Student: The starting design is a 64-residue minibinder: MTEKEFKKLVKLLVKFNKEQLKKFGIEEEDIKKYDDDPEIYAVMALDVISENEKSNKEIKKIFD

Its target is the putative hemin import ATP-binding protein HrtA: MSNLIFDSVTKIFGEGGSKYVALENINFEAESGQLILVVGPSGSGKTTFLTIAGGLQTPTNGDVKINDSTINSLSKKQQTKLRLEKIGFILQSYNLVPFLTVEEQFKFVDKLKKQNLTEQKLHELLSDLGLLELLKKYPNQLSGGQKQRVAIARALYTDPDYILADEPTAALDTDRSMKVIELLRDLAHKRNKIIIVVTHDLRLKDMADKVYQIIDGKMTILEK

Modelled complex:
């Protein structure tokens, strides 16, 4: 059972008269098995929130806790290990290494990290995503949707507890956006993951297990 | 892939990760923390790299 908690998190950039409050007293919680949507307009603090959740930035005040451990109390090596082992990212661009086949994308990850999904669990994941027949293909032989599913599989291959997705549907029409969010929700439920999606698209809110709204650095939970 | 090509790719992935972190607004002091273990951070870079024409050109050069 995994959790992620923001406890009174504030993030301020700059100094003196040029200070900018990106996040103001944010409270947030997520548990394994949940797809959570964080919705807000451009400039609202969504990306700052996500990068703090992913351990890429330190809050100015407050605490971020993963499984009851405050991230900032960890040594630098422990924080690096946490990011490597527990956190996966999905971005708007589904970047695959263009001269590696689909299967080689996962073998490349093996060169960088030990103890990824077992061969059996990877096979099940690839089957669930409809990728088994594509293993010998290069990215330029894949549709946009196939590239997308390979990138999602790669993010899951390191067996993270947390998947952080930054505008994963921003380049997609409505139907494809809903399919991506449904896929992520189903993965969160089936594989007991925390998946957090930041987006500007309020139309996706009915698909999530929880929805938070962020406006001008302030966060509220939205009722479903 | 040769070991030389692998090392070049890791270096490039780390470079692109730093560029993406700057786009996220992450301060230079925090970005410097990632210099100590570039191969470990290359996995994160695969997930974080923004797609752009310059990045793709540089990656392709490793293997031309």
């Amino acid at each position: 059972m995994s959790n992620l908690i923001f406890d009174s998190v504030t993030k301020i950039f700059g100094e003196g008269g040029s200070k900018y409050v990106a996040l103001e007293n944010i409270n947030f919680e997520a548990e394994s098995g949940q797809l959570i949507l964080v919705v807000g307009p451009s400039g609202s603090g969504k990306t700052t929130f996500l990068t703090i959740a992913g351990g890429l930035q330190t809050p100015t005040n407050g605490d971020v806790k993963i499984n009851d451990s405050t991230i900032n109390s960890l040594s630098k090596k422990q924080q690096t290990k946490l990011r490597l082992e527990k956190i996966g990212f999905i971005l708007q661009s589904y970047n695959l290494v263009p001269f590696l086949t689909v299967e080689e994308q996962f073998k490349f990850v093996d060169k960088l990290k030990k103890q990824n999904l077992t061969e059996q669990k990877l096979h099940e994941l690839l089957s669930d995503l409809g990728l088994l027949e594509l293993l010998k293909k290069y990215p330029n032989q894949l549709s946009g949707g196939q590239k997308q599913r390979v990138a999602i599989a790669r993010a899951l291959y390191t067996d993270p507890d947390y998947i952080l997705a930054d505008e994963p549907t921003a380049a997609l029409d409505t139907d494809r956006s809903m399919k991506v969010i449904e896929l992520l929700r189903d993965l969160a439920h089936k594989r007991n993951k925390i998946i957090i999606v930041v987006t500007h698209d309020l139309r996706l809110k009915d698909m999530a297990d929880k929805v938070y709204q962020i406006i001008d650095g302030k966060m509220t939970i939205l009722e479903k | 892939m040769t070991e030389k090509e692998f090392k070049k790719l890791v270096k490039l992935l780390v470079k692109f990760n730093k560029e993406q972190l700057k786009k996220f607004g992450i301060e230079e002091e925090d970005i410097k923390k990632y210099d100590d273990d570039p191969e470990i951070y290359a996995v994160m870079a695969l997930d974080v790299i923004s797609e752009n024409e310059k990045s793709n050109k540089e990656i392709k050069k490793i293997f031309d």

How do they fit together?

Tutor: The binder's first helix runs from target F108 to target T51 and L56. Its third helix lies against target L84, F89 and L112, the following loop hydrogen-bonds to target S93 and N95, and its last helix meets target F99. All structures and outcomes here are computed, with each verdict resting on a modelled interface's score rather than an experiment.

Student: Binder I26 touches target T51, L56 and Q57, while D47 meets target F89 and V48 meets target L91. What does I26V+D47Q+V48I do?

Tutor: It comes out ahead in the prediction and becomes the parent, the design that further substitutions build on. V26 loses target L56, I48 adds target L56 and F89, and Q47 hydrogen-bonds to the target F89 backbone. Binder E27 gains a salt bridge to target K11. A neutral amide may suit this greasy patch better than a charge, though no substitution is isolated.

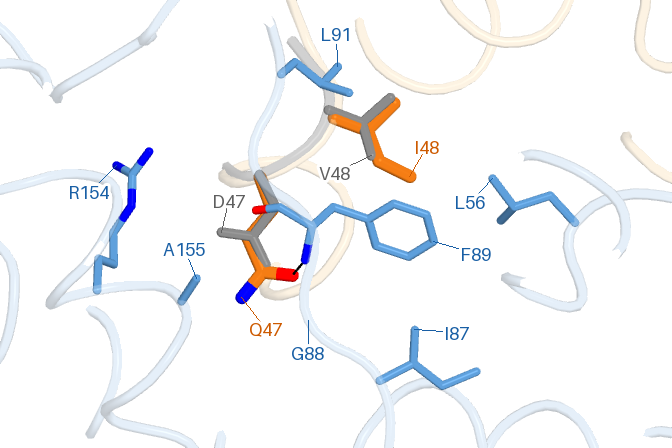
D47Q and V48I near target L56, F89 and L91, with old side chains gray, new ones orange and target residues blue. Throughout, dashed lines are the polar contacts of just the one model drawn; only those that persist from model to model count as bonds in the text.

Student: What about V26W+D30Y+L46S? V26 touches target T51 and Q57, D30 hydrogen-bonds to target T58, and L46 rests against target F108.

Tutor: This variant is far inferior by the score, and the binder cannot be placed reliably. Two large rings may crowd the site while serine removes hydrophobic contact, but that is conjecture.

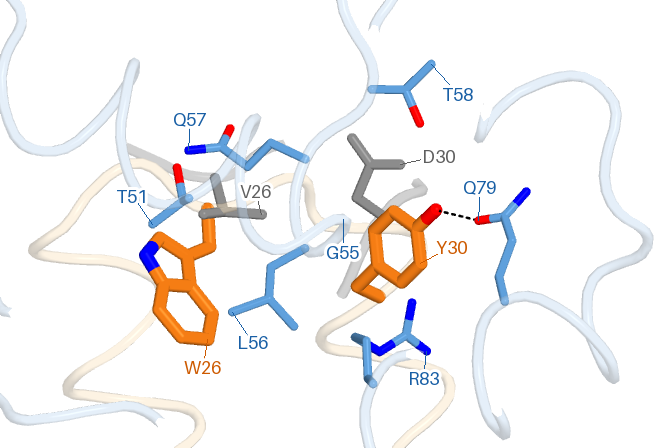
D30Y and V26W beside target T51, Q57 and T58.

Student: And L9V+V26Q+Y34L? L9 contacts target F108, V26 sits by target T51 and Q57, and Y34 grazes target G55, L56 and R83.

Tutor: It falls far behind in the prediction, with no trustworthy arrangement to inspect. Position 26 may prefer a compact nonpolar residue, but any of the three could be responsible.

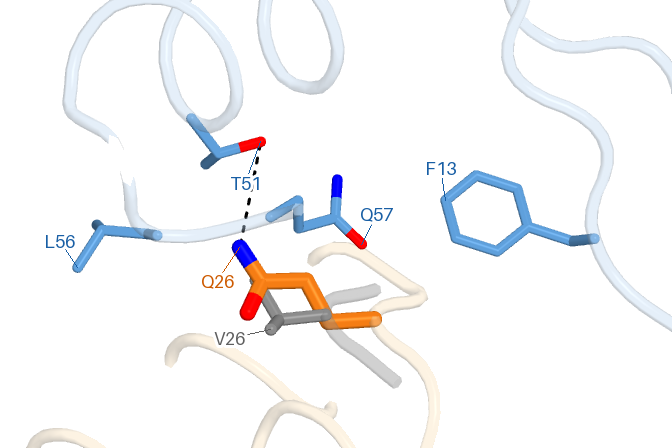
V26Q among target F13, T51, L56 and Q57.

Student: Binder N17 has no stable partner, I40 contacts target T80 and L84, and E51 contacts target Y94 and N95. How does N17G+I40S+E51K fare?

Tutor: It is expected to help greatly and is the new parent. G17 still has no partner, and S40 and K51 only brush the target. Binder Y34 gains hydrogen bonds to the backbone of target G55 and L56, but the contacts do not readily explain so large a gain.

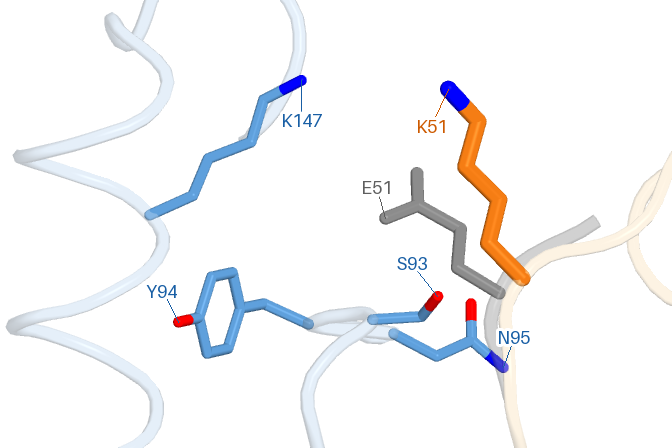
E51K near target S93, Y94 and N95.

Student: Binder V43 lies against target L84 and L112. What happens with V43L alone?

Tutor: The prediction is about level, so the parent stays. Leucine also reaches target V109 and K113, suggesting room for a larger hydrophobic group but little reward for it.

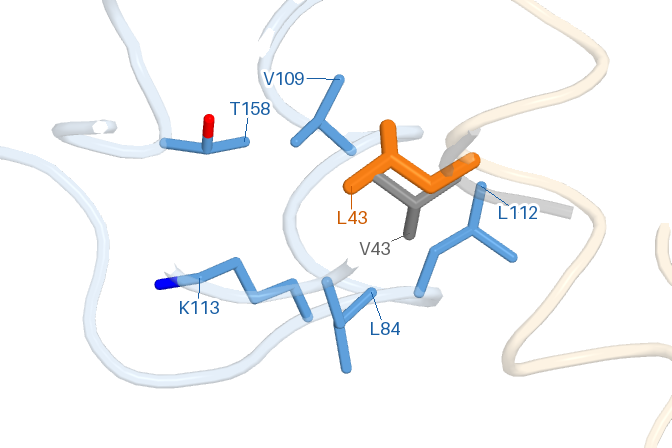
V43L with target L84, V109, L112 and K113.

Student: How about F6Y+S40K+Q47I? F6 touches target F108, K111 and L112, S40 skims target T80 and L84, and Q47 bonds to the target F89 backbone.

Tutor: It is expected to hurt badly, and no dependable complex emerges. Isoleucine cannot make glutamine's side-chain hydrogen bond, a plausible cause that is tangled with the other substitutions.

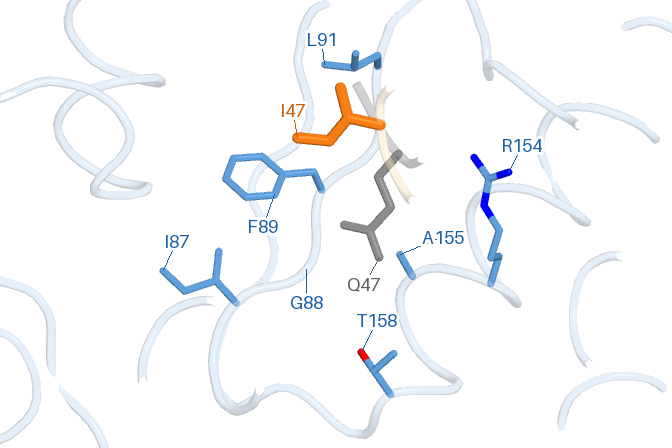
Q47I near target F89, R154 and A155.

Student: Binder F6 has those same partners, D30 meets target Q57 and T58, and S50 lightly touches target L91, S93 and N95. What of F6V+D30N+S50H?

Tutor: It roughly ties with the parent and is not kept. V6 retains only target K111, N30 hydrogen-bonds to target Q57 and T58, and H50 leans on target S93. These positions may be tolerant, or gains and losses may cancel.

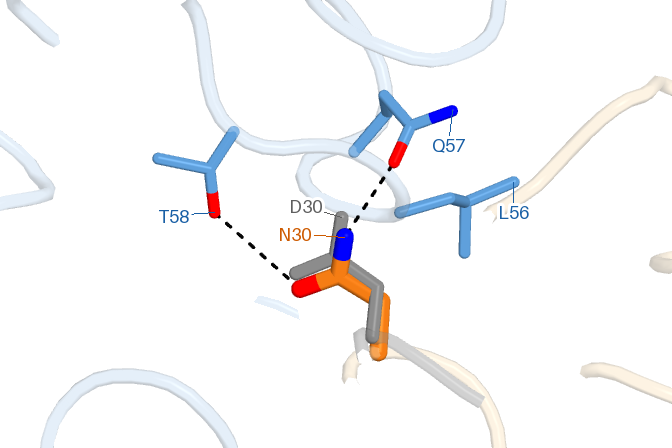
D30N beside target L56, Q57 and T58.

Student: And D30P+I48V+I59L? D30 bonds to target T58, I48 contacts target F89 and L91, and I59 contacts target P98 and F99.

Tutor: That variant is inferior by the score. P30 loses the bonds to target T58, V48 loses target L91, and L59 loses target F99. Proline cannot donate a hydrogen bond and may disturb the second helix, although thinner hydrophobic contact could matter too.

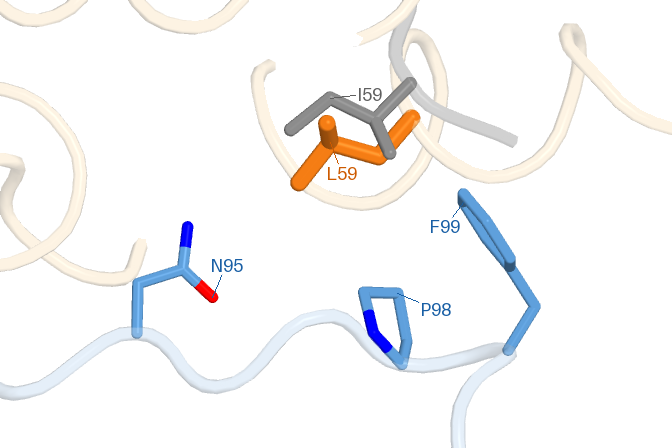
I59L near target N95, P98 and F99.

Student: Binder S55 makes no lasting target contact. What does S55L do?

Tutor: It is superior by the score and is carried forward. L55 only grazes target N95, while binder L9 and L13 gain target L112, and binder M1 and F6 lose target F108. Leucine favors helices more than serine does, so the benefit may be indirect, through a steadier last helix.

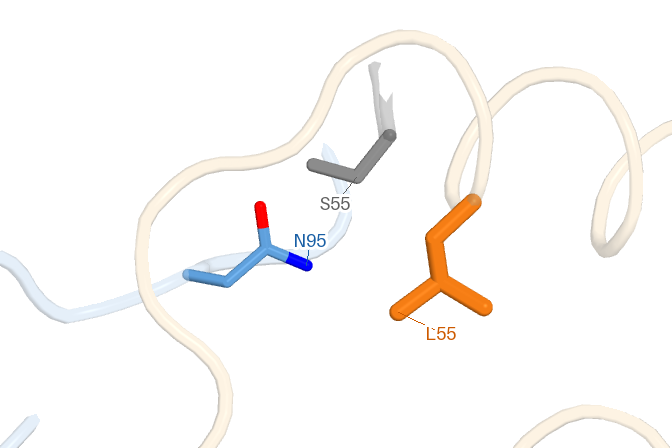
S55L beside target N95.

Student: What about V26I+Q47D+K51P? V26 touches target T51 and Q57, Q47 bonds to target F89, and K51 now shares a backbone hydrogen bond with target S93.

Tutor: It comes out behind in the prediction. I26 keeps the same neighbors, and P51 rests against target S93 and Y94. D47 loses the bond to target F89, and binder E27 loses its salt bridge to target K11. Those missing polar links may be the cost.

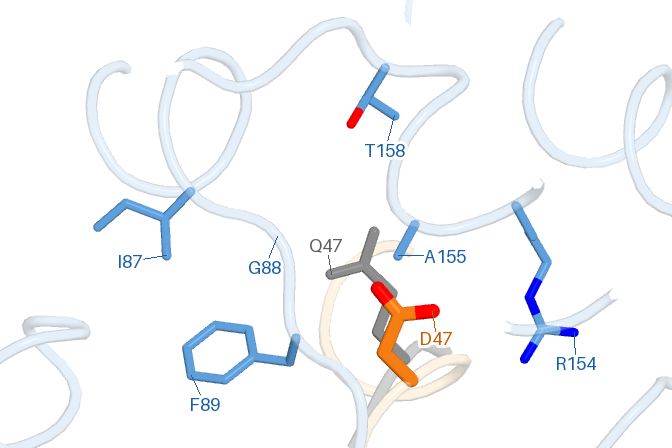
Q47D near target G88, F89 and R154.

Student: Then what does K51P do alone, given that backbone bond to target S93?

Tutor: The score is essentially unchanged, and K51 stays. Proline trades the bond for contact with target S93 and Y94. This suggests that the previous loss comes from V26I, Q47D or both.

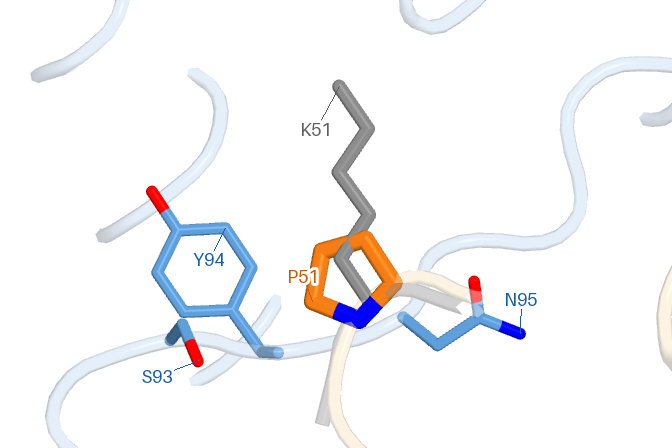
K51P alongside target S93, Y94 and N95.

Student: Binder S40 touches target T80, V43 meets target L84, L112 and K113, and N56 bonds to target N95 and touches P98. How does S40I+V43E+N56L compare?

Tutor: It is expected to hurt. I40 adds target L84, E43 keeps valine's neighbors, and L56 contacts target V97 and P98 without the hydrogen bond. Placing a charge between leucines may be costly, as may losing that bond.

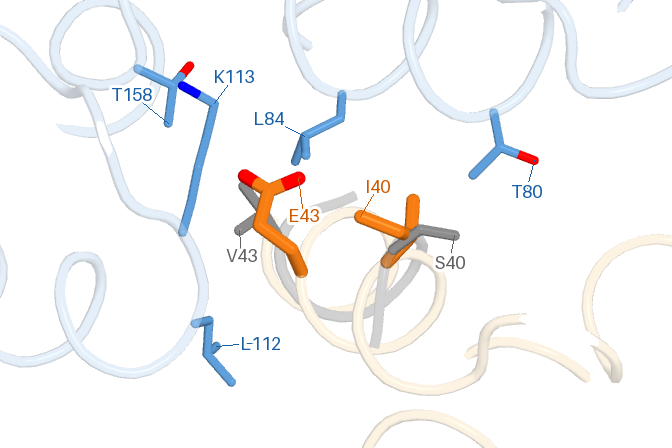
V43E and S40I near target T80, L84, L112 and K113.

Student: And L9Y+V43S+Q47L? L9 contacts target F108 and L112, V43 sits as before, and Q47 bonds to target F89.

Tutor: The prediction puts it behind the parent. Y9 reaches target V97, F99 and F108, S43 keeps only target L112, and L47 shifts to target R154 and A155. Losing the glutamine bond again accompanies a setback, though reduced packing at 43 could contribute.

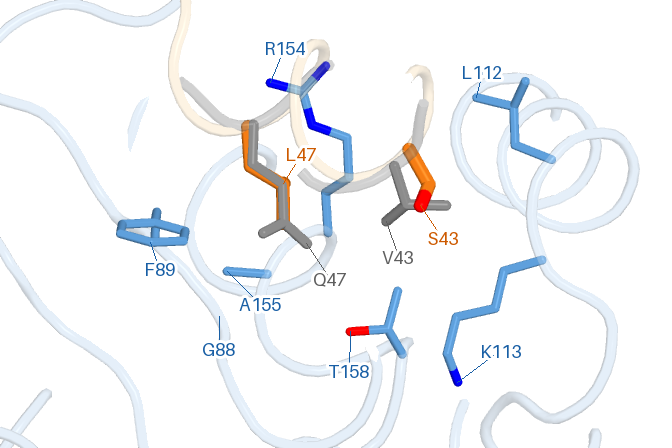
Q47L and V43S with target F89, L112, R154 and A155.

Student: What about S40H+V43M+K51Y? S40 meets target T80, V43 meets target L84, L112 and K113, and K51 bonds to target S93.

Tutor: By the score, it is inferior. H40 touches target L84, M43 moves to target V109, L112 and T158, and Y51 preserves the backbone bond. Binder L9 and A42 lose target L112, so added bulk on the third helix may shift how it sits.

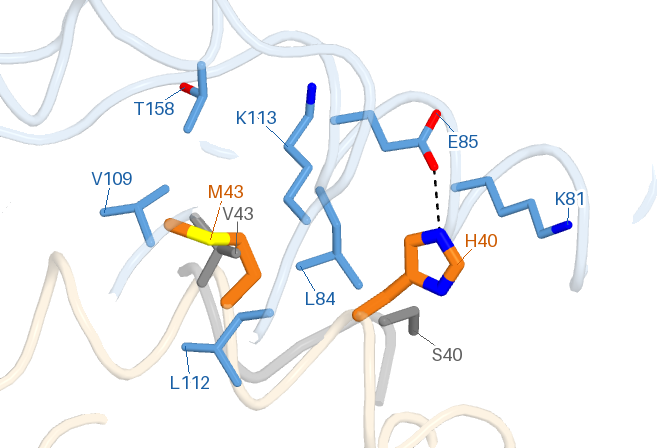
V43M and S40H among target L84, V109, L112 and T158.

Student: Binder Y34 now just brushes target L56, M44 contacts target L56 and F89, and S50 contacts target S93. What does Y34I+M44L+S50P give?

Tutor: It comes out ahead in the prediction and is kept. I34 settles against target L56 and R83, L44 and P50 retain their predecessors' partners, and binder M1 and F6 regain target F108 as L9 and L13 lose target L112. Closer packing or a stiffer loop could explain the gain, but the credit cannot be divided.

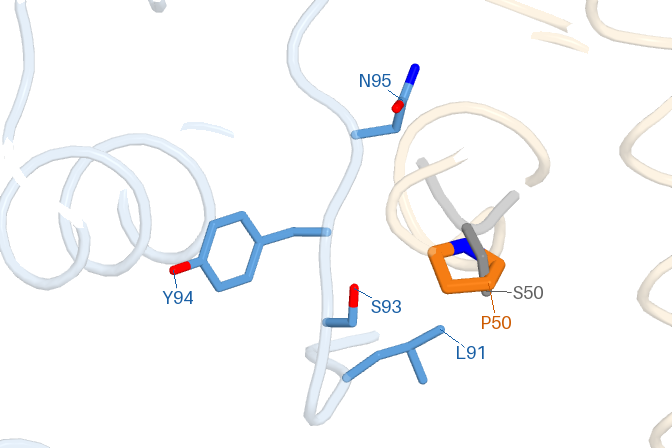
S50P near target L91, S93, Y94 and N95.

Student: Which design is best overall?

Tutor: That variant, which is far superior to the start by the score. It carries N17G+I26V+Y34I+I40S+M44L+D47Q+V48I+S50P+E51K+S55L, giving: MTEKEFKKLVKLLVKFGKEQLKKFGVEEEDIKKIDDDPESYAVLALQIIPKNEKLNKEIKKIFD

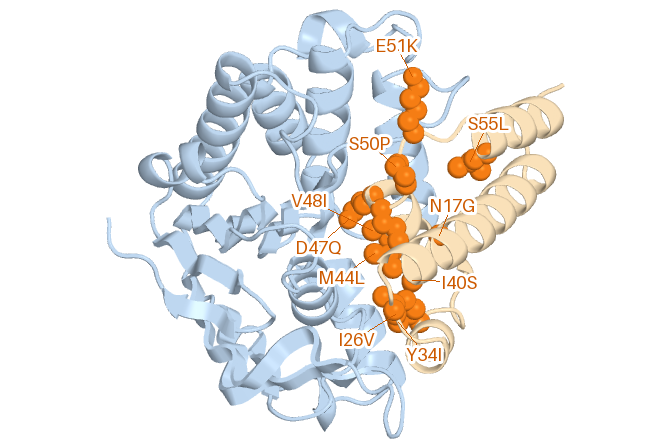
The final complex, with the target pale blue, the binder pale orange and side chains that differ from the start as orange spheres.

Student: So what does this target want from a binder?

Tutor: The predictions favor hydrophobic coverage: binder F6, L9, L13 and L46 against target F108, valine or leucine at 43 against target L84 and L112, and I34, L44 and I48 across target L56 and F89. They also favor well-placed polar groups, namely glutamine at 47 for the target F89 backbone, aspartate or asparagine at 30 for target T58, E27 for target K11, and N56 for target N95. Compact valine at 26, small serine at 40 and leucine at 55 complete the pattern.

They argue against replacing Q47, and against tryptophan or glutamine at 26, proline or tyrosine at 30, larger residues at 40, and glutamate, serine or methionine at 43. Most of these preferences come from combined substitutions, so each is an inference about predicted binding.